User: The target is an aminotransferase class I/class II large domain-containing protein from a Campylobacterota bacterium.

Target sequence: MVRYEIFAKEKGIRYIESYTNFITFLLGSKNSTKISNALLKRGIIVRDLASYGMNAIRITIGDERQNDRFFEEAERLL

Starting minibinder: NNQQQQQQEAADDADDAGGQALINLEVVLKYLKENSGPKYARRIRQLEMLLRMARRAAKSGSPKARRRLVRLARQAAQMGRALLAAQ

A model of the two together, with the target as the first chain:
């Protein structure tokens, strides 16, 4: 959780924290469907909330290696 | 994780009784609470109540409670989409 919040703050990304193992990034001017598809091409699965009309992605917080993979790819895309 | 992603997408479209739809709708609710003005406060409280009832139905696991969960989650999704579109 803390690593995701630090990443979002450093990138200026607003976020919604869940009580479970999820965090949601509000992507502003970046398109959530394009971002989620780009992450998928790199083997990272997030939930695109565009189906609700919300330009956001919901991210499952994983173990250390899964989180390392997320931040490696997200640094280039976000 | 493809299987989990597919189930989650199906839950959004088909209003699946799984917890994934409720997790997504809780995020929508929290966003609306933080980003909507007082004009929508009553409808946002109604959405919150629908989600509380849906979570209660999800705890039961009986076939009757599962049908209730699906109906409530579908209602909540429709309301959430309408509220987001109104922003």
């Amino acid at each position: 959780m803390v690593r995701y919040e630090i990443f979002a703050k450093e990138k200026g990304i607003r976020y919604i924290e869940s009580y479970t193992n999820f965090i949601t990034f509000l992507l502003g001017s970046k398109n959530s469907t394009k971002i989620s598809n780009a992450l998928l091409k790199r083997g990272i699965i997030v939930r695109d909330l565009a189906s609700y009309g919300m330009n956001a992605i919901r991210i499952t917080i994983g173990d250390e290696r899964q989180n390392d993979r997320f931040f490696e790819e997200a640094e280039r895309l976000l | 994780n493809n299987q989990q992603q597919q189930q989650q997408e199906a839950a959004d479209d088909a209003d699946d009784a799984g917890g994934q739809a409720l997790i997504n709708l809780e995020v929508v609710l929290k966003y609306l609470k933080e980003n909507s003005g007082p004009k929508y406060a009553r409808r946002i409280r109604q959405l919150e109540m629908l989600l509380r009832m849906a979570r209660r139905a999800a705890k039961s696991g009986s076939p009757k409670a599962r049908r209730r969960l699906v109906r409530l989650a579908r209602q909540a999704a429709q309301m959430g989409r309408a509220l987001l579109a109104a922003q």

Where do they meet?

Reply: Binder helix 2 lies across target strand residues I16, F22, T24, L26 and R58. Nearby, target Y52 is surrounded by binder N24, L25 and V28 from helix 2 and A77, R81 and L84 from helix 4. All structures and binding outcomes here are predictions, with no measurements behind them. Each trial is compared with the reference, the best design so far.

User: What does E9L/I23V/N35D/L84Q do?

Reply: It ranks far lower. In the reference, binder I23 rests against target F22 and R58, N35 hydrogen-bonds to target R14, and L84 meets target Y52, while E9 has no stable contact. The variant cannot be placed reliably, and no single edit can be blamed.

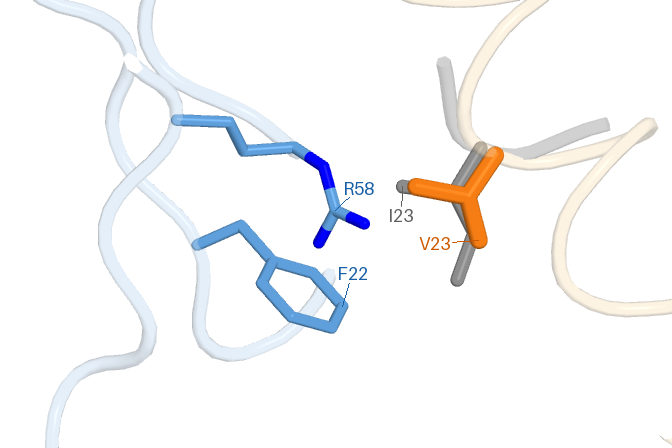
I23V is overlaid on the reference pose near target F22 and R58, with the old side chain gray, the new one orange and target residues blue. Only one of the repeated predictions is pictured each time, with dashes for its possible hydrogen bonds; the text follows the consensus of the predictions, so the two can differ.

User: And I23A alone?

Reply: It is predicted to bind worse. Alanine removes most of the side chain touching target F22 and R58, but the resulting pose is too uncertain to establish that as the cause.

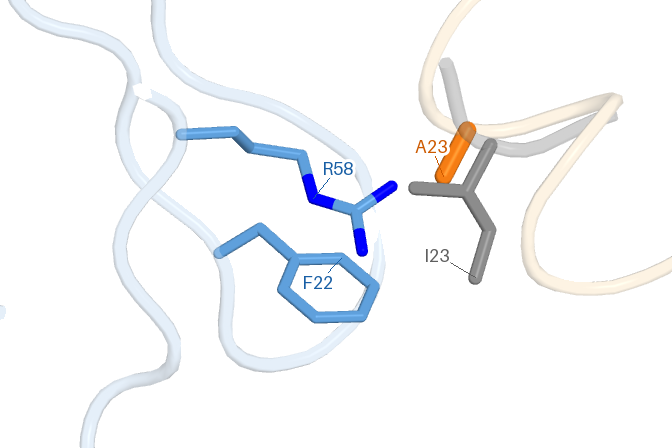
I23A is shown with target F22 and R58.

User: How does E9D/V28F/R81K/L84T fare?

Reply: It ranks far lower, with no dependable pose. Binder V28, R81 and L84 all touch target Y52 in the reference, so reshaping them together may disrupt the fit around that ring.

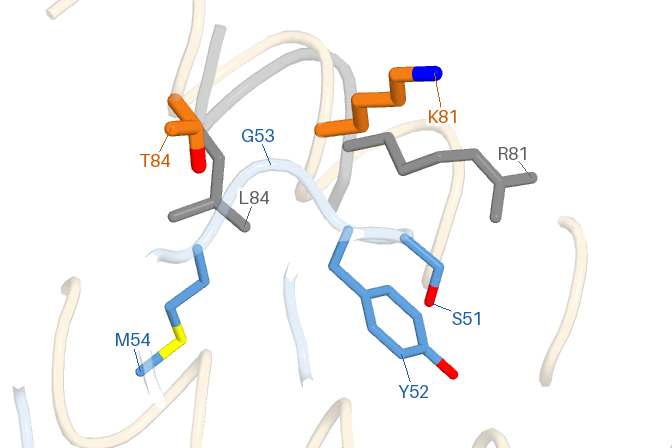
L84T and R81K are overlaid on the reference pose beside target S51, Y52, G53 and M54.

User: What about R81N?

Reply: This edit is predicted to diminish binding sharply. Arginine's long side chain lies against target Y52, and asparagine may fall short of it, though the variant's placement is unresolved.

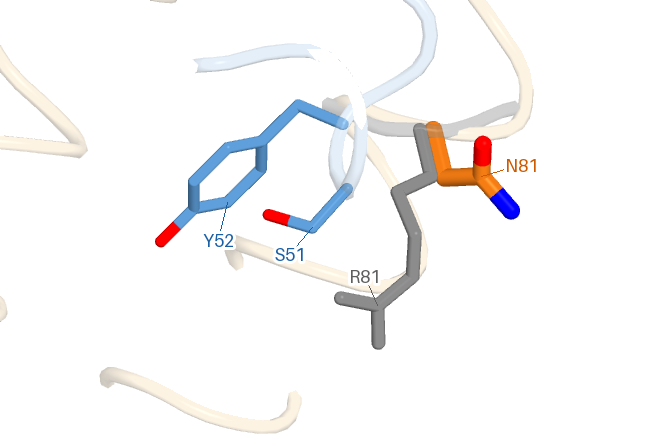
R81N is overlaid on the reference pose near target S51 and Y52.

User: What happens with L84Y?

Reply: The design is predicted to bind much worse. Leucine contacts target Y52, whereas tyrosine yields no convincing pose. A larger, rigid ring may fit this spot poorly.

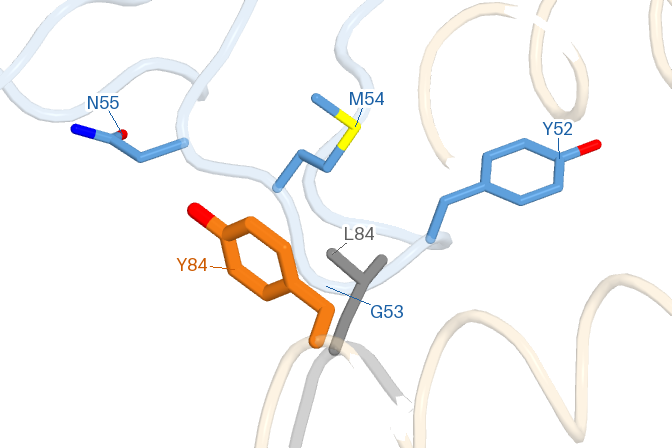
L84Y appears with target Y52, G53, M54 and N55.

User: And Y31W?

Reply: It ranks far lower. Binder Y31 covers a hydrophobic patch formed by target I16, L26 and M54. Tryptophan is also aromatic, but its double ring may be too bulky here; its contacts cannot be assigned reliably.

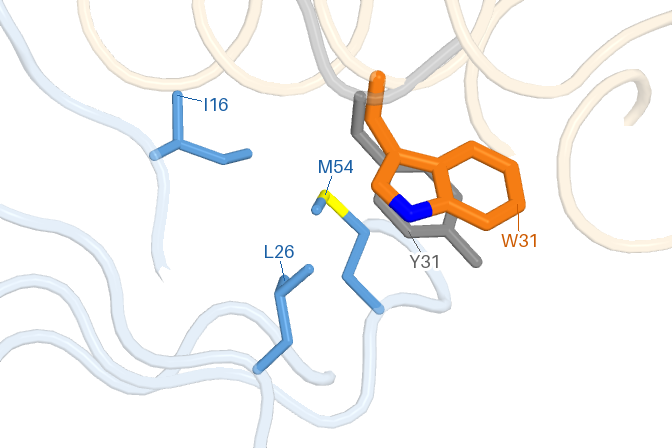
Y31W is shown with target I16, L26 and M54.

User: What does N24D/E26L do?

Reply: It is predicted to boost binding and becomes the reference. Binder N24 touches target L49 and Y52 and hydrogen-bonds to target R58. The pose shifts, and aspartate keeps that packing while forming salt bridges with target R47 and R58. Binder position 26 has no lasting contact before or after. A negative charge beside two arginines is the likely explanation, although neither edit is tested alone.

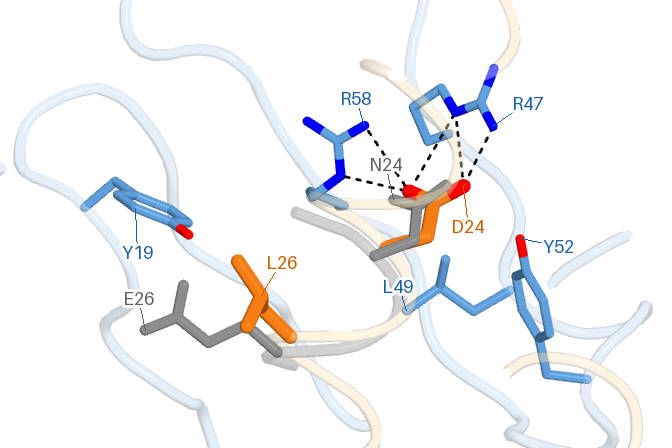
N24D and E26L appear with target Y19, R47, L49, Y52 and R58.

User: How does Q20K fare?

Reply: It ranks lower. Binder Q20 lies against target R47 and hydrogen-bonds to target R58. Lysine loses the bond and only grazes target R47, plausibly because it cannot accept a hydrogen bond and brings positive charge toward the arginines.

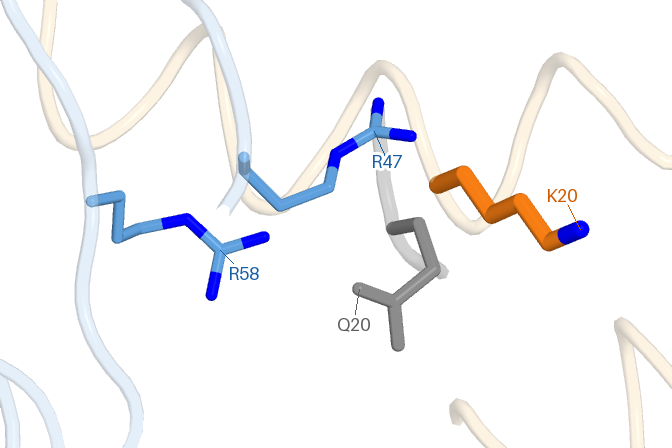
Q20K is shown beside target R47 and R58.

User: What about D24F/Y31I?

Reply: The pair is predicted to bind much worse and has no trustworthy pose. Phenylalanine cannot replace the salt bridges to target R47 and R58, and isoleucine removes the ring covering target I16, L26 and M54. Either loss could matter.

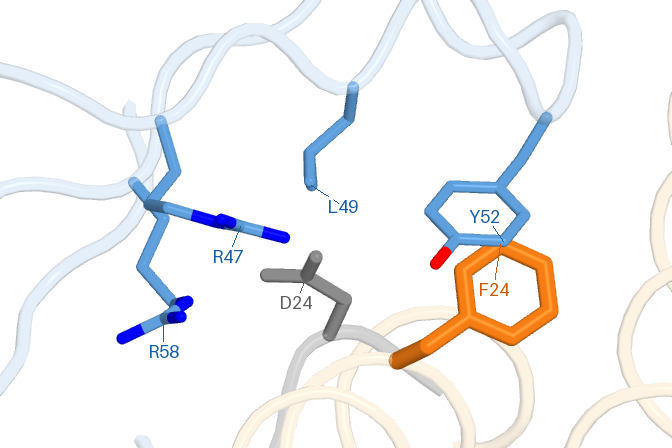
D24F is overlaid on the reference pose among target R47, L49, Y52 and R58.

User: And I23P?

Reply: It ranks about the same, so the reference stays. Proline touches target F22 and R58 just as isoleucine does. It often disturbs helices, but no net cost shows here.

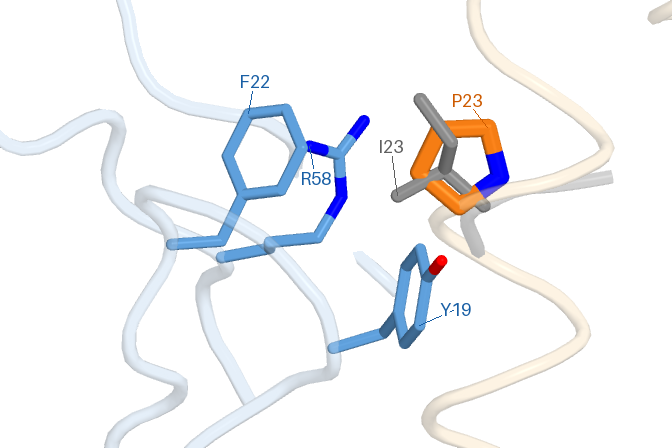
I23P appears with target Y19, F22 and R58.

User: What happens with L25A/K30M/Y31F/L84I?

Reply: Together these edits are predicted to diminish binding greatly. Binder A25 loses most of leucine's contact with target Y52. Binder M30 still touches target I16 but lacks lysine's hydrogen bond to the backbone of target E17. Binder F31 keeps the hydrophobic patch, while I84 meets target G53 instead of Y52. Several small losses may add up.

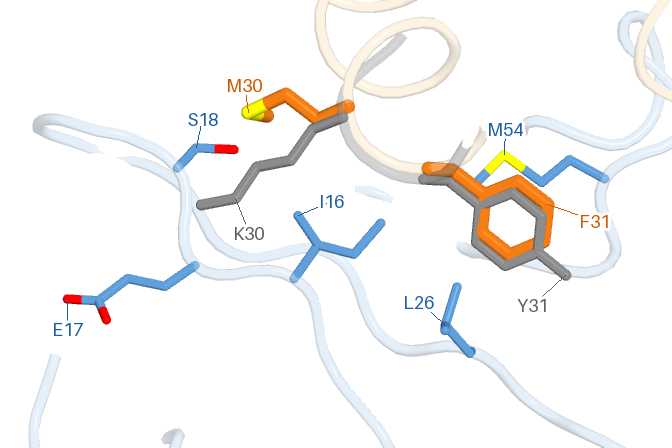
Y31F and K30M are shown with target I16, E17, S18, L26 and M54.

User: How does I23F/L25R fare?

Reply: It ranks far lower, and its placement is uncertain. One edit puts a bulky ring where isoleucine meets target F22 and R58; the other puts a charge where leucine meets target Y52. Their effects cannot be separated.

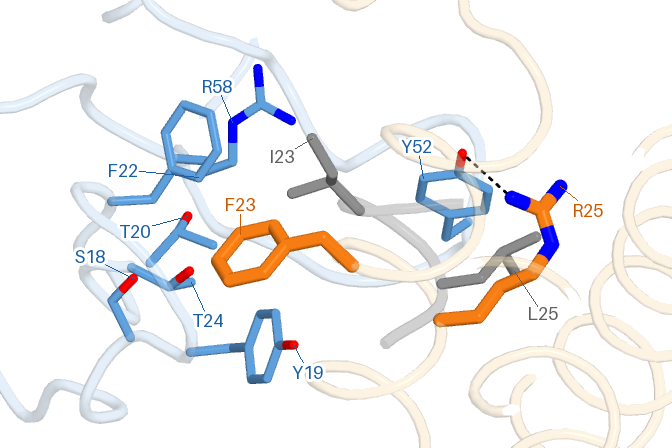
I23F and L25R appear with target residues including F22, Y52 and R58.

User: What does L84S do?

Reply: The variant is predicted to bind much worse, with no reliable pose. Small, polar serine probably cannot replace leucine's packing against target Y52. Since tyrosine also fares poorly, both shape and hydrophobicity seem to count.

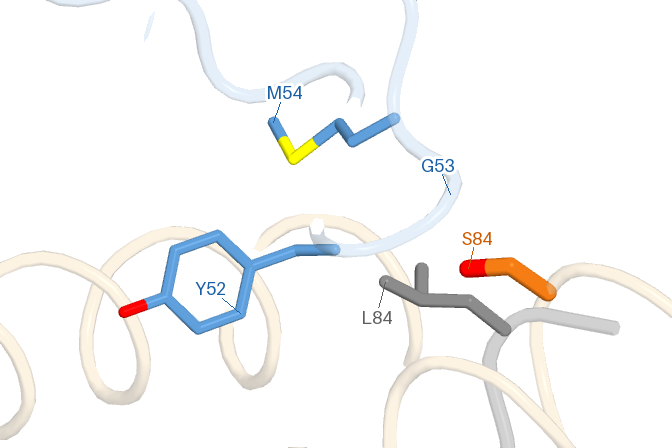
L84S is shown beside target Y52, G53 and M54.

User: And R81L?

Reply: It ranks far lower. Leucine still touches target Y52, so that contact alone does not explain the drop. Taken with R81N, the result suggests a need for arginine's reach or its charged, hydrogen-bonding tip.

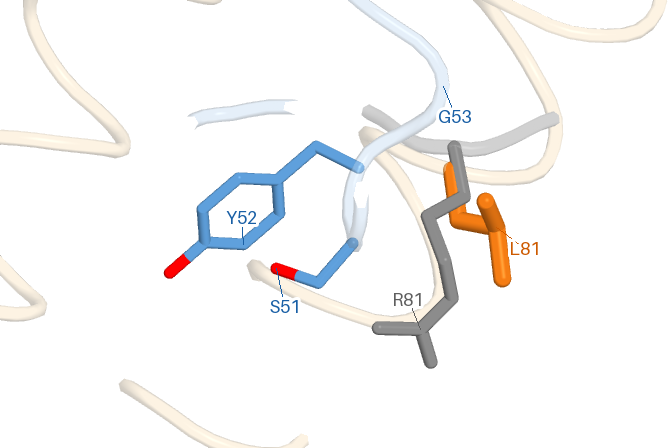
R81L appears with target S51, Y52 and G53.

User: What about A21Q/K30M/Y31V/R81H?

Reply: This set is predicted to diminish binding steeply. Binder A21 only brushes target R47 and Y52, but the other edits remove the amine bonding to target E17's backbone, the ring on the hydrophobic patch and the arginine beside target Y52. No clear pose emerges, and each edit's share is unknown.

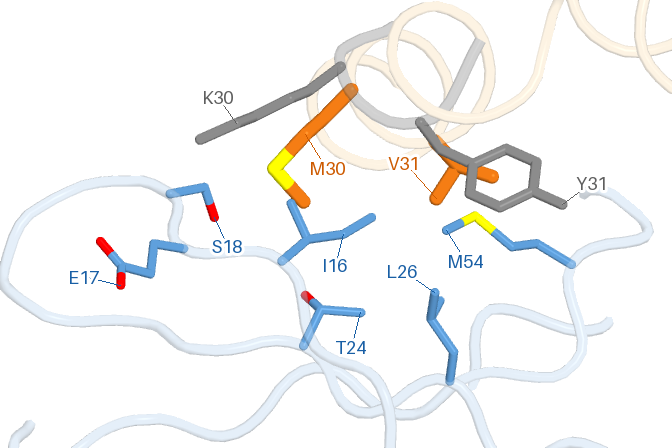
K30M and Y31V are overlaid on the reference pose near target I16, E17, L26 and M54.

User: What happens with I23S?

Reply: It is predicted to bind better and joins N24D/E26L in the reference. Serine keeps contact with target F22 but not R58. Elsewhere, binder V27 gains packing against target F22 and L49, while binder N35 loses its hydrogen bond to target R14. The helix may settle differently, but small size alone is no explanation, because alanine ranks lower in the starting background.

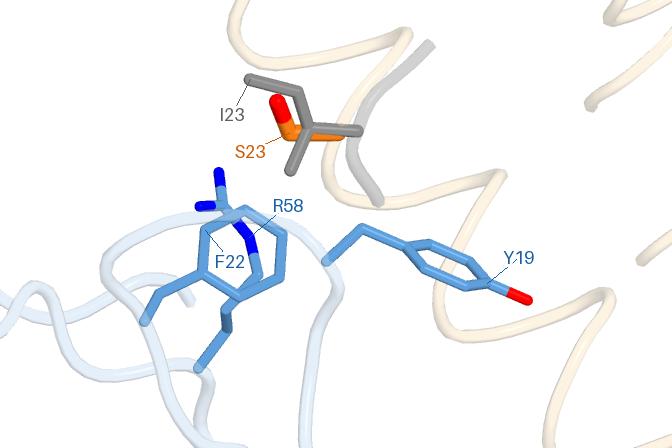
I23S is shown with target Y19, F22 and R58.

User: How does Q7E/D13Y/L25N/A65G fare?

Reply: It ranks higher and is carried forward. Binder Q7 has no stable contact, whereas E7 lies against target S18 and hydrogen-bonds to the backbone of target Y19. Binder N25 touches target Y52 as leucine does, and positions 13 and 65 remain without steady partners. Binder D24 gains a hydrogen bond to target Y52, binder L84 moves from target Y52 to G53, and binder S23 and V27 lose contact with target F22. The new hydrogen bonds may help, but no edit is isolated.

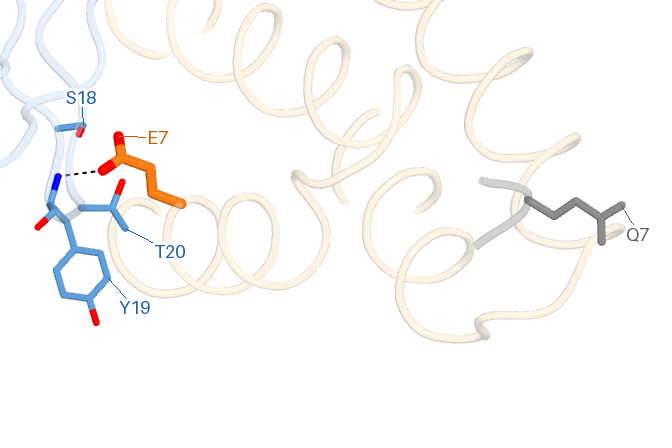
Q7E appears with target S18, Y19 and T20, with the old binder overlaid on the new pose.

User: Which design is best overall?

Reply: The one carrying Q7E/D13Y/I23S/N24D/L25N/E26L/A65G. It ranks far higher than the start, and its interface is modelled with confidence.

Final sequence: NNQQQQEQEAADYADDAGGQALSDNLVVLKYLKENSGPKYARRIRQLEMLLRMARRAAKSGSPKGRRRLVRLARQAAQMGRALLAAQ

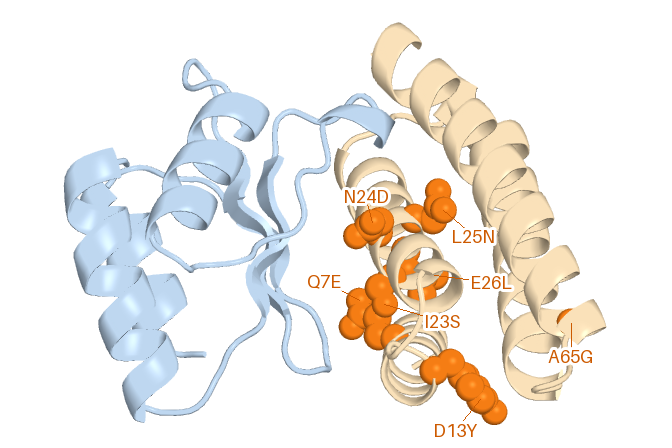
The whole final complex shows the target in pale blue and the binder in pale orange, with side chains that differ from the start as orange spheres.

User: What does this target want from a binder?

Reply: The predictions favor aspartate at binder 24 and a hydrogen-bond acceptor such as glutamine at 20, facing target R47 and R58. They favor keeping binder Y31 over target I16, L26 and M54, and probably binder K30 beside target E17's backbone.

Around target Y52, the best design uses binder N25, V28, A77 and R81, with that arginine also hydrogen-bonding to the backbones of target A50 and S51. Binder 84 appears to need a medium-sized hydrophobic side chain, with leucine resting on target G53 and M54. Helix 1 adds contacts along target S18 to T20, including those of binder E7. Serine is favored at binder 23, for reasons the contacts leave unclear.

The predictions disfavor lysine at binder 20, tryptophan at 31, asparagine or leucine at 81, and tyrosine or serine at 84.